# Tuning a nanobody against the YjcQ protein

The starting design is a 123-residue nanobody that lies against loops and a helical stretch of the YjcQ protein, using all three CDRs and part of its framework.

Target sequence: MIKENQKIRYAILKEIENGNYENLDFGILGISEEQFNDQLNFLKNESYIVGGTYGSNVLLPATYRFLKLTEKGEIFLAENSTFSKTYKMAKEIRDWIK

Starting nanobody: QWQLVESGGGLVQAGGSLRLSCTASGFTGPIKGVGWYRQTAGNEREWVAFIYDDGDTFYADSVKGRFTISRDNAKNTVYLQMNSLKPEDTAVYYCAAYVDVLRGRIRDIFPYWGQGTPVTVSS

A model of the two together, with the target as the first chain:
Amino acid sequence: MIKENQKIRYAILKEIENGNYENLDFGILGISEEQFNDQLNFLKNESYIVGGTYGSNVLLPATYRFLKLTEKGEIFLAENSTFSKTYKMAKEIRDWIK
Amino acid sequence: QWQLVESGGGLVQAGGSLRLSCTASGFTGPIKGVGWYRQTAGNEREWVAFIYDDGDTFYADSVKGRFTISRDNAKNTVYLQMNSLKPEDTAVYYCAAYVDVLRGRIRDIFPYWGQGTPVTVSS
């Protein structure tokens, strides 16, 4: 679903912006491992983020701390700023994404 | 000019041990982490172990309990201690230094690769 993907991307970019790399986890986001890796790969391939190293077609978790937003990633967060209030108030990321 | 030099490879019998070294010099930015990778002919490079600048370490499942990554900051050197070696560990081993650099208009943490050191584990 297009809106679910936009929420997943917002959450990933926001957690990278905030340096919360431990939250780059499919369980924390409440989605499948396949969905998580697809969205992270999308963000990397479309230049919303830079950094990290691929292994077997996924970004290696050991290199997540090297991820950072590009200007395109920052613009995405700004363009989706209506998510900001509800995201900040959510206790769990997975509850916000639903 | 930066250099990243692997050493310590060689021929060893199964069950044996080797210690690889990766020594960095001449980088203009701080090294934020070092990874060890290995590659066999015709295959993708496989991640083995990683150490962050704060000392946190990570390992691939295939080497957990047998390999230990460590760092000597005074020598600017990262080690991979490889114990209980198996023929499946035969590969060229590469280190990669993840350096905080400005590349064009983007500051990111970019991997720089060594030349590789071959390891052969005989049965």
């Amino acid at each position: 679903m297009i809106k679910e993907n936009q929420k997943i991307r917002y959450a990933i970019l926001k957690e990278i912006e905030n340096g919360n790399y431990e939250n780059l986890d499919f369980g924390i986001l409440g989605i499948s491992e396949e969905q998580f890796n697809d969205q992270l790969n999308f963000l990397k391939n479309e230049s919303y983020i830079v950094g990290g190293t691929y292994g077997s077609n996924v970004l290696l978790p050991a290199t997540y701390r090297f991820l950072k937003l590009t200007e395109k990633g920052e613009i995405f967060l700004a363009e989706n700023s209506t998510f900001s209030k509800t995201y900040k108030m959510a206790k769990e990321i997975r509850d916000w994404i639903k | 000019q930066w250099q990243l030099v692997e050493s310590g490879g060689g021929l060893v019998q199964a069950g044996g041990s080797l210690r690889l070294s990766c020594t960095a010099s001449g980088f203009t930015g701080p090294i934020k982490g070092v990874g060890w990778y290995r590659q066999t002919a015709g295959n993708e490079r496989e991640w083995v172990a990683f150490i962050y600048d704060d000392g946190d370490t990570f390992y691939a499942d295939s080497v957990k309990g047998r390999f230990t990554i460590s760092r000597d900051n005074a020598k600017n050197t990262v080690y991979l201690q490889m114990n209980s070696l198996k023929p499946e560990d035969t590969a060229v081993y590469y280190c990669a230094a993840y350096v905080d650099v400005l590349r064009g208009r983007i500051r990111d943490i970019f991997p720089y690769w060594g030349q590789g050191t071959p390891v052969t584990v005989s049965s």

All structures and binding outcomes here come from calculation, not experiment. Numbering runs sequentially along each chain, with no antibody scheme.

Target Phe66 is the hub, surrounded by the binder's Lys32, Phe50, Tyr52, Tyr98 and Ile109. In CDR2, Asp54 and Asp56 form salt bridges with target Arg65. Framework residues Tyr37 and Trp47 rest on target Leu60, while CDR3 hydrogen-bonds to target Thr53 and Lys68. Each round makes replacements in the parent, meaning the best design so far.

## Round 1: positions 32, 33, 34 and 111

Lysine 32 to arginine, glycine 33 to alanine, valine 34 to isoleucine and proline 111 to glutamine are together predicted to bind far worse. In the parent, CDR1's Lys32 lies against target Phe66 and Gly33 grazes it. Extra bulk may crowd that ring, but the variant has no reliable pose to check.

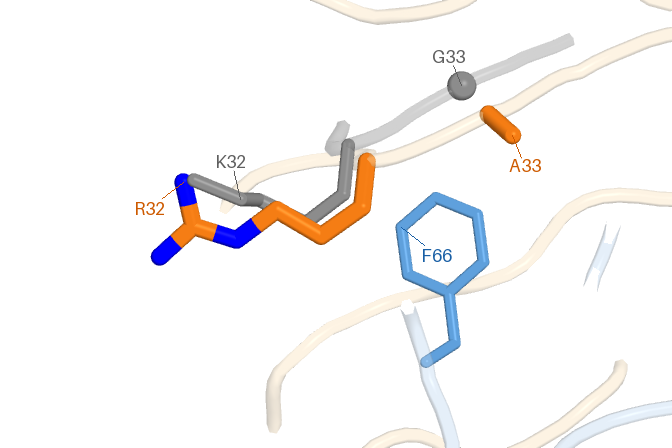
Lysine 32 to arginine and glycine 33 to alanine, with old side chains gray, new ones orange and target Phe66 blue. Here and below, any dashes link polar atoms that lie close in one sampled model; only those that persist from model to model count as bonds in the text.

## Round 2: positions 32, 52 and 106

The calculation strongly disfavors lysine 32 to arginine, tyrosine 52 to tryptophan and isoleucine 106 to valine. Binder Tyr52 normally hydrogen-bonds to the backbone of target Ala62 and sits against Arg65 and Phe66. Tryptophan is larger and lacks the hydroxyl, which may be why no convincing complex emerges.

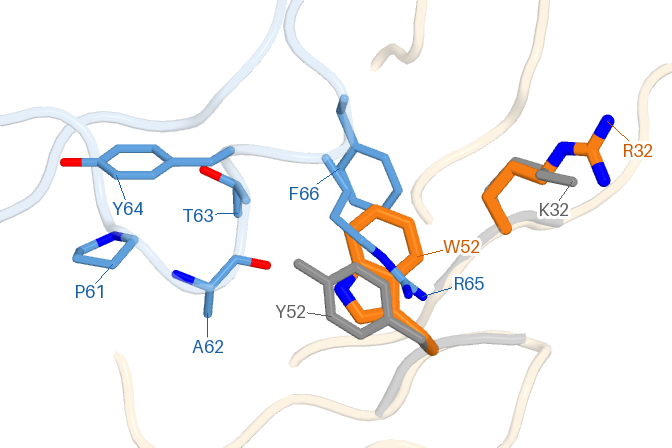
Tyrosine 52 to tryptophan and lysine 32 to arginine, overlaid on the parent pose near target Ala62, Arg65 and Phe66.

## Round 3: positions 50, 110 and 111

With phenylalanine 50 to methionine, phenylalanine 110 to tyrosine and proline 111 to glutamate, the design is predicted to bind better and becomes the parent. Flexible Met50 keeps the contacts with target Ala62 and Phe66 but gives up Thr63. Glu111 hydrogen-bonds to target Thr53, which proline only brushed, although binder Tyr98 stops packing there. Tyr110 has no steady contact. The new polar bond is a plausible source of the gain, but it is not tested alone.

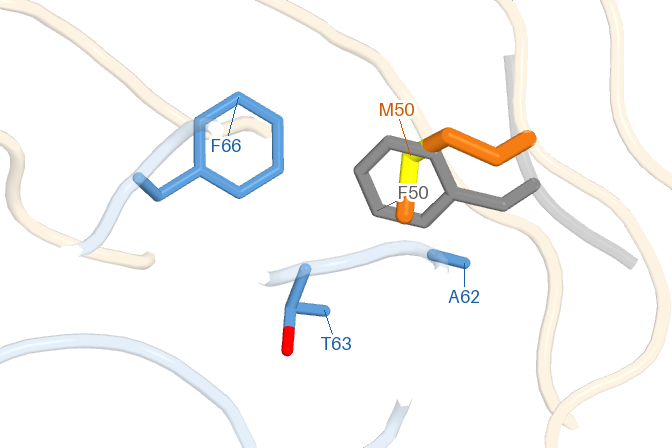
Phenylalanine 50 to methionine beside target Ala62, Thr63 and Phe66.

## Round 4: positions 50, 52 and 54

Methionine 50 to valine, tyrosine 52 to tryptophan and aspartate 54 to tyrosine are expected to give a much weaker binder. No dependable pose is found. These CDR2 replacements shorten a side chain touching target Phe66, disturb the bond to target Ala62 and remove a charge partner of target Arg65, so any could contribute.

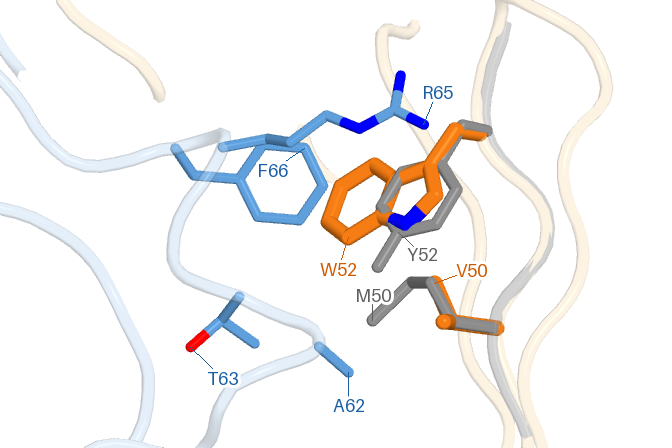
Tyrosine 52 to tryptophan and methionine 50 to valine, overlaid on the parent pose near target Ala62, Arg65 and Phe66.

## Round 5: positions 52 and 98

Tyrosine 52 to alanine with tyrosine 98 to phenylalanine is heavily disfavored. Alanine removes the ring lying on target Arg65 and Phe66, while phenylalanine lacks the hydroxyl for bonding to target Thr53. Losing both may explain why the binder cannot be placed reliably.

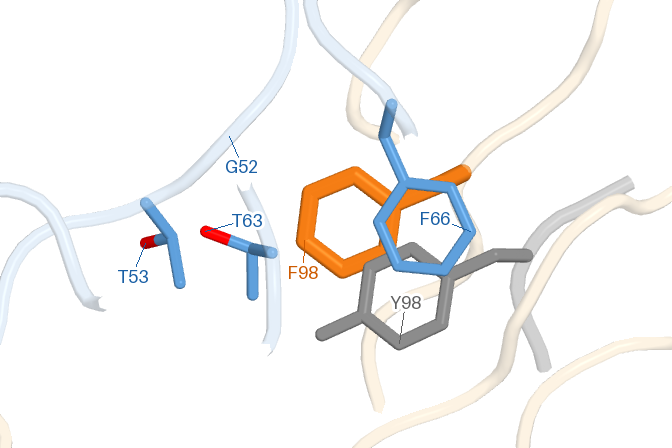
Tyrosine 98 to phenylalanine near target Thr53, Thr63 and Phe66.

## Round 6: positions 33 and 98

Much worse binding is predicted for glycine 33 to aspartate plus tyrosine 98 to tryptophan. Both positions border target Phe66 in the parent. A charge and a bigger ring may fit poorly beside that nonpolar side chain, though the variant's pose is unresolved.

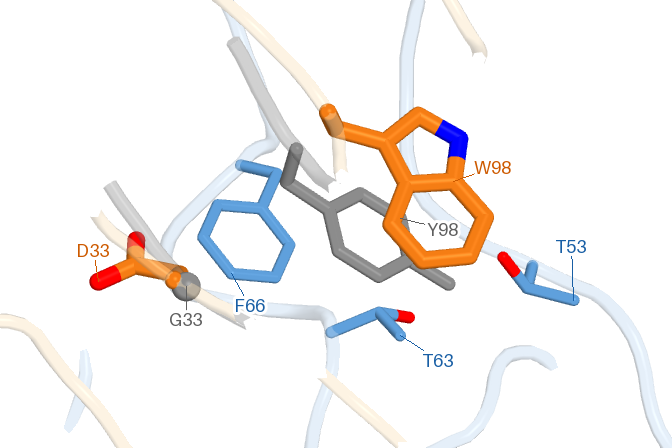
Tyrosine 98 to tryptophan and glycine 33 to aspartate, overlaid on the parent pose near target Thr53, Thr63 and Phe66.

## Round 7: positions 52, 98, 107 and 108

Tyrosine 52 to isoleucine, tyrosine 98 to lysine, arginine 107 to tyrosine and aspartate 108 to tryptophan are predicted to bind far worse. Two rings around target Phe66 disappear, and the CDR3 residues meeting target Lys68 and Val50 change too. With no trustworthy pose, the cause stays open.

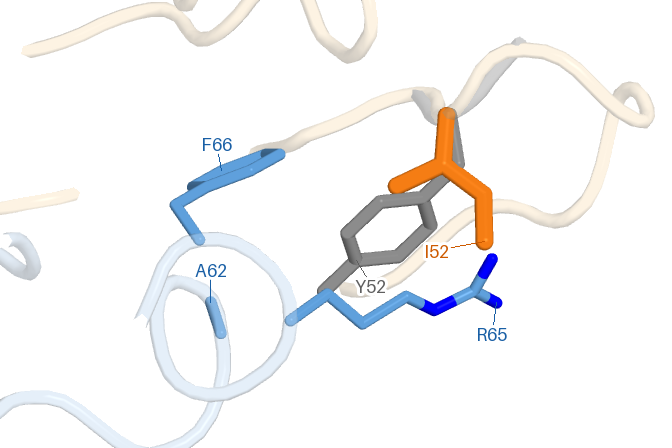
Tyrosine 52 to isoleucine, overlaid on the parent pose near target Ala62, Arg65 and Phe66.

## Round 8: positions 102 and 103

Leucine 102 to proline and arginine 103 to phenylalanine are favored by the calculation and carried forward. Neither CDR3 position touches the target steadily, before or after. Nearby, binder Ile109 gains packing against target Lys68, while the backbone of binder Arg107 loses its hydrogen bond to that lysine. Proline might restrict the loop to a useful shape, but the contacts do not explain the gain.

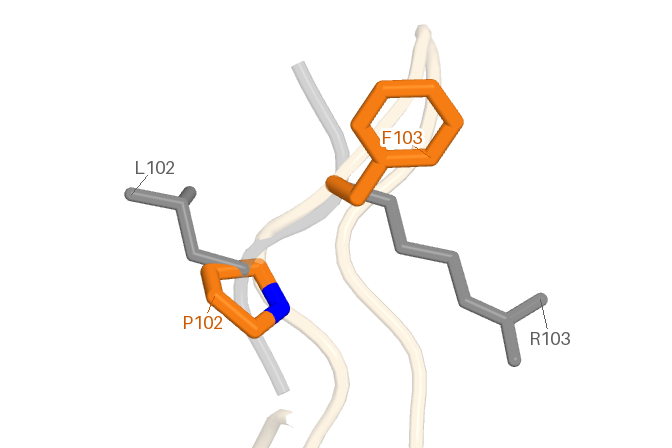
Leucine 102 to proline and arginine 103 to phenylalanine, with no target residue close enough to draw.

## Round 9: positions 33 and 56

Glycine 33 to serine with aspartate 56 to glutamate is expected to make a far weaker binder. The replacements look conservative, yet no credible pose remains. Serine adds bulk near target Phe66, and glutamate's extra carbon could misalign the salt bridge to target Arg65 despite preserving the charge.

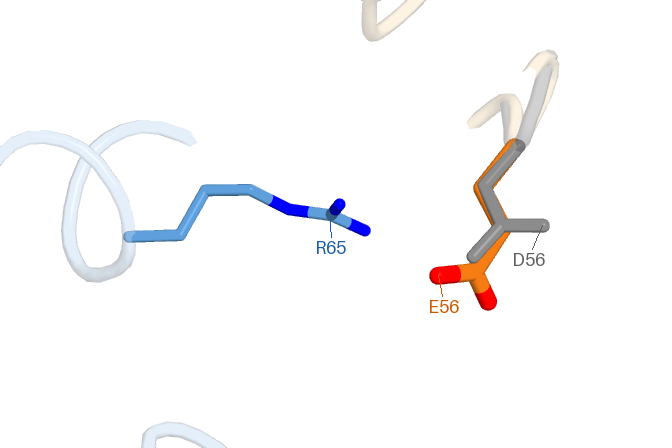
Aspartate 56 to glutamate, overlaid on the parent pose beside target Arg65.

## Round 10: positions 98 and 109

Tyrosine 98 to isoleucine and isoleucine 109 to methionine are strongly disfavored. Both parent residues press on target Phe66, and Tyr98 also bonds to target Thr53. The variant has no settled pose, suggesting that hydrophobic character alone is not enough here.

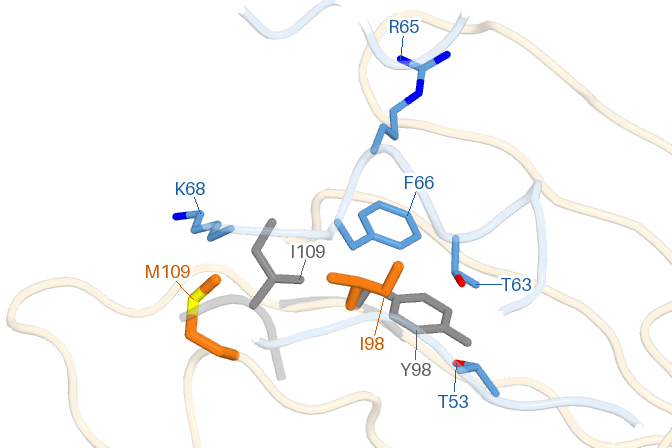
Isoleucine 109 to methionine and tyrosine 98 to isoleucine, overlaid on the parent pose near target Thr53, Phe66 and Lys68.

## Round 11: positions 33 and 56

Combining glycine 33 to leucine with aspartate 56 to alanine gives much worse predicted binding. Alanine cannot keep the salt bridge to target Arg65, and leucine may crowd target Phe66. Both readings rest on the parent, since the variant's placement is uncertain.

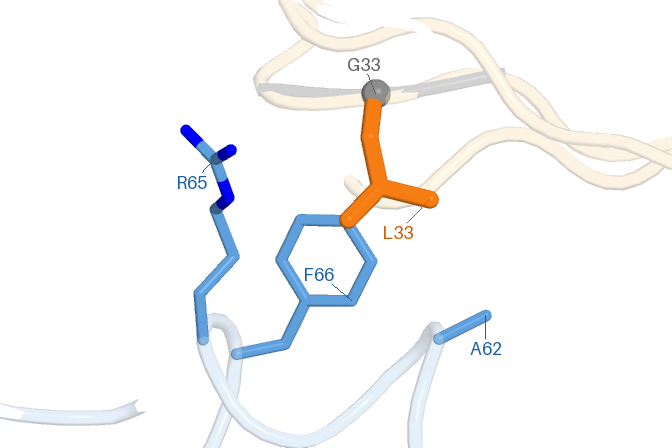
Glycine 33 to leucine, overlaid on the parent pose near target Ala62, Arg65 and Phe66.

## Round 12: positions 52, 98 and 111

The calculation heavily disfavors tyrosine 52 to aspartate, tyrosine 98 to asparagine and glutamate 111 to leucine. Short polar side chains probably cannot cover target Phe66 as the rings do, and leucine cannot reproduce glutamate's hydrogen bond to target Thr53. No reliable complex results.

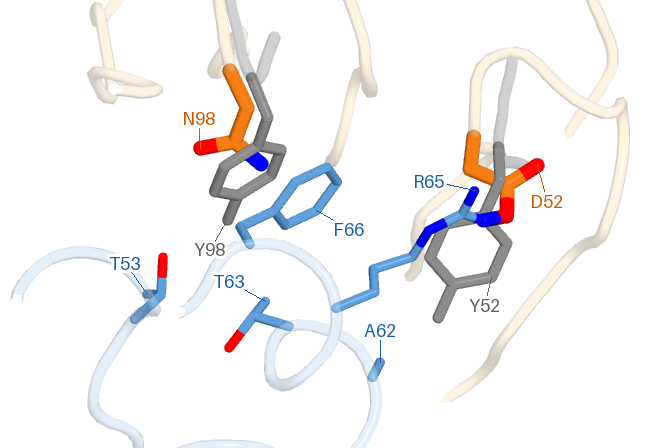
Tyrosine 52 to aspartate and tyrosine 98 to asparagine near target Thr53, Ala62, Arg65 and Phe66.

## Round 13: positions 52 and 98

Tyrosine 52 to threonine plus tyrosine 98 to leucine is predicted to bind far worse. Again the pose is undetermined. Threonine retains a hydroxyl but probably cannot reach the backbone of target Ala62, while leucine offers no polar group to target Thr53.

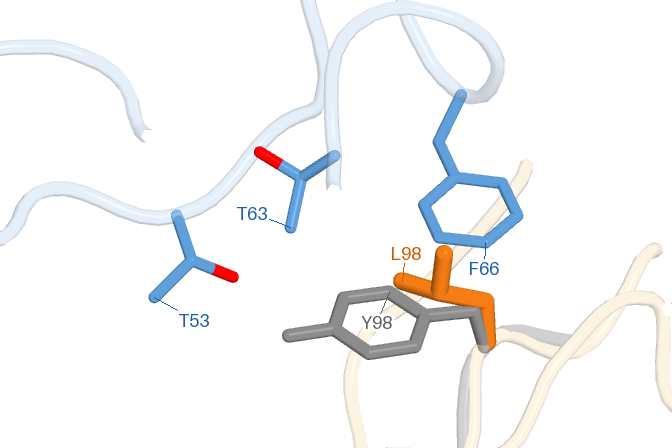
Tyrosine 98 to leucine, overlaid on the parent pose near target Thr53, Thr63 and Phe66.

## Round 14: positions 33, 50, 58 and 107

Glycine 33 to isoleucine, methionine 50 to tyrosine, phenylalanine 58 to valine and arginine 107 to aspartate are expected to yield a much weaker binder. The pose shifts. Ile33 meets target Ala62 and Phe66, and Asp107 gains packing on target Val50, a backbone hydrogen bond with Gly51 and a salt bridge with Lys68.

Meanwhile, position 50 loses target Phe66 and position 58 leaves the interface. In the framework, Tyr37 loses target Thr53 and Leu60, and Glu44 loses a hydrogen bond to target Ser56. Attractive new contacts apparently fail to compensate for disturbing the rest.

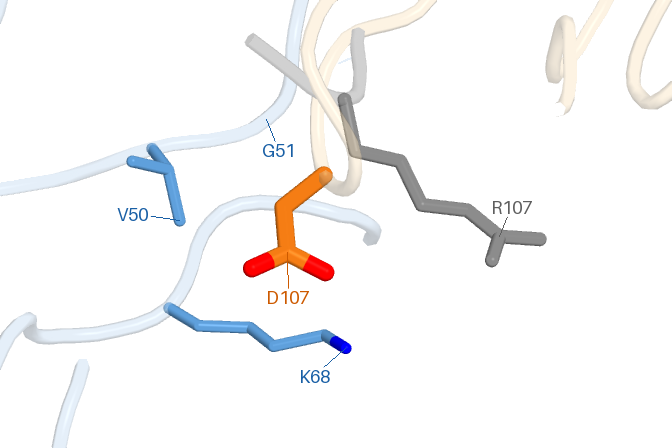
Arginine 107 to aspartate near target Val50, Gly51 and Lys68, with the parent overlaid on the new pose.

## Round 15: positions 58 and 108

Phenylalanine 58 to alanine with aspartate 108 to threonine is predicted to bind better, and both are kept. Ala58 gives up the ring's packing on target Pro61 and Ala62. Where Asp108 rested on target Val50, Thr108 only skims Val50, Gly51 and Lys68. Binder Glu111 also stops packing against target Thr53. These losses do not explain the improvement, but they suggest the ring at 58 is dispensable.

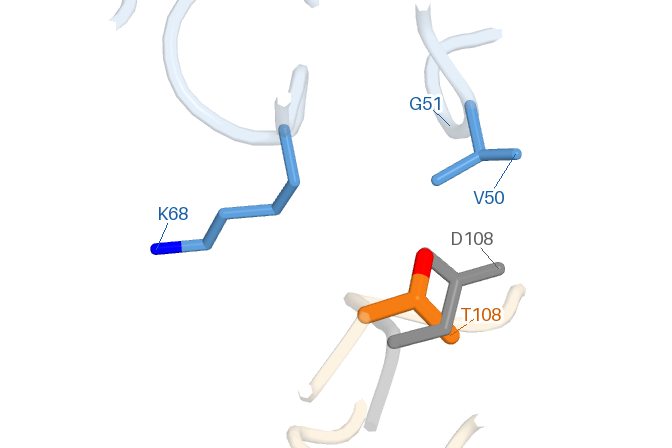
Aspartate 108 to threonine near target Val50, Gly51 and Lys68.

## Round 16: positions 29 and 98

Glycine 29 to serine and tyrosine 98 to histidine are disfavored, so the parent stays. Position 29 has no steady target contact either way. His98 still lies against target Phe66, but the smaller ring loses the hydrogen bond to Thr53 and the packing on Thr63. Binder Tyr37 also loses target Leu60. These costs seem to outweigh new packing by Thr108 on target Val50 and Glu111 on target Thr53.

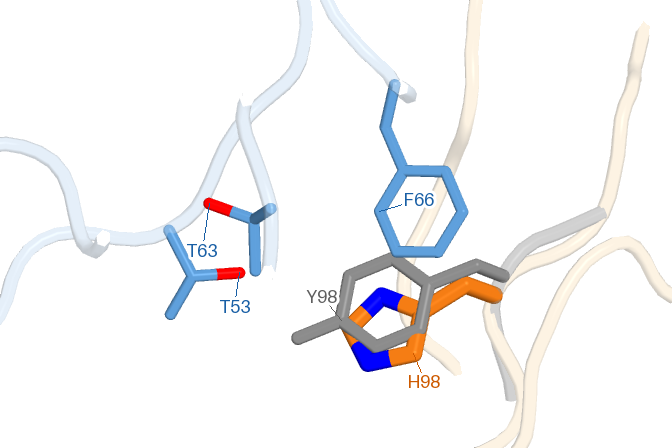
Tyrosine 98 to histidine near target Thr53, Thr63 and Phe66.

## Round 17: positions 29, 98, 101 and 108

Glycine 29 to serine, tyrosine 98 to histidine, valine 101 to tyrosine and threonine 108 to aspartate are expected to make a stronger binder, which becomes the parent. His98 again keeps only target Phe66, and binder Tyr37 again loses target Leu60, but CDR3 now engages differently.

Tyr101 hydrogen-bonds through its backbone to target Lys68, where valine had no steady contact, and binder Asp100 forms a salt bridge with the same lysine. Ile106 picks up target Ser47 and Tyr110 picks up target Val50, while Ile109 releases target Phe66 and Lys68. The restored Asp108 has no steady contact.

Only the replacements at 101 and 108 distinguish this design from round 16, so that pair accounts for the turnaround, probably by reshaping the loop.

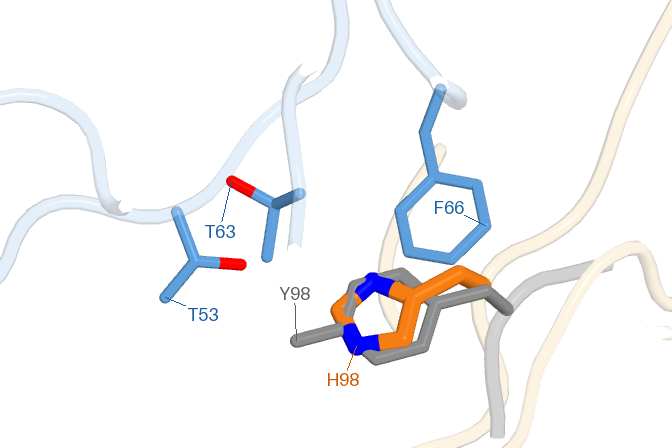
Tyrosine 98 to histidine in this variant, beside target Thr53, Thr63 and Phe66.

## Round 18: positions 33 and 52

Far worse binding is predicted for glycine 33 to phenylalanine with tyrosine 52 to glutamine. No dependable pose is found. Glutamine can hydrogen-bond but lacks a broad face for target Arg65 and Phe66, and a ring added at 33 apparently does not substitute.

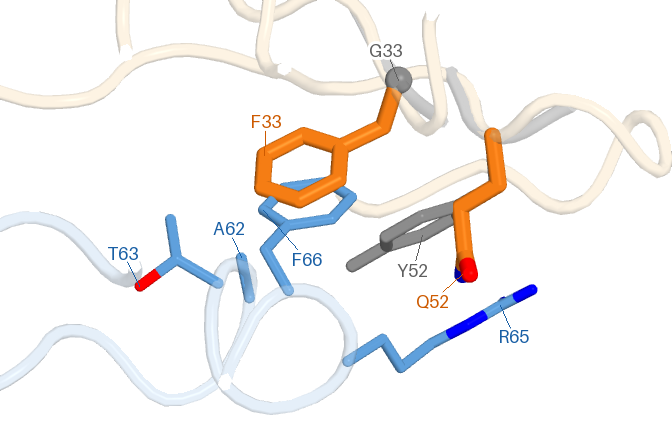
Tyrosine 52 to glutamine and glycine 33 to phenylalanine, overlaid on the parent pose near target Ala62, Arg65 and Phe66.

## Round 19: positions 52 and 104

Tyrosine 52 to asparagine and glycine 104 to tyrosine are strongly disfavored. Asparagine is probably too short to preserve the tyrosine's contacts. Binder Gly104 lightly touches target Val50 and the stretch from Lys68 to Glu71, so a ring might clash there, though the pose is too uncertain to tell.

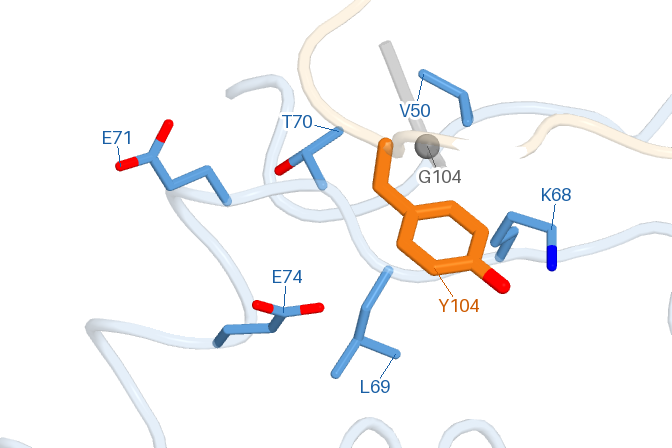
Glycine 104 to tyrosine, overlaid on the parent pose near target Val50, Lys68, Leu69, Thr70 and Glu71.

## What the predictions favor

The best design comes from round 17 and is predicted to bind far better than the start, with a confidently modelled interface. It differs from the start by Ser29, Met50, Ala58, His98, Tyr101, Pro102, Phe103, Tyr110 and Glu111.

Final nanobody: QWQLVESGGGLVQAGGSLRLSCTASGFTSPIKGVGWYRQTAGNEREWVAMIYDDGDTAYADSVKGRFTISRDNAKNTVYLQMNSLKPEDTAVYYCAAHVDYPFGRIRDIYEYWGQGTPVTVSS

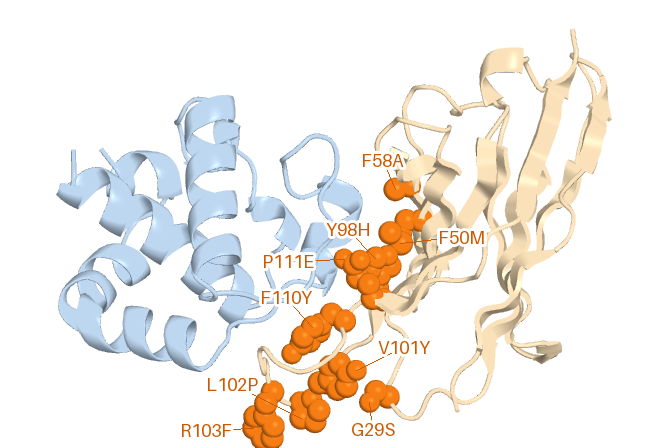
The final complex, with the target pale blue, the binder pale orange and side chains that differ from the start as orange spheres.

The predictions favor enclosing target Phe66 with the binder's Lys32, a flexible nonpolar Met50, Tyr52 and a ring at 98. Tyrosine suits 98, while histidine comes out ahead only alongside the replacements at 101 and 108. Around this core, they favor aspartates at 54 and 56 for target Arg65, Asp100 and the backbone of 101 for target Lys68, and Glu111 for target Thr53. The binder's aromatic Tyr37, Trp47 and Tyr110 supply further packing.

The main things to avoid are replacing binder Tyr52 and adding a side chain at Gly33. Every variant doing either is strongly disfavored, although each also carries other replacements. The same holds for replacing Asp54 or Asp56, or putting a nonaromatic residue at 98. There appears to be more room at 58 and at CDR3 positions 101 to 103, where replacements may help by changing how the loop meets the target.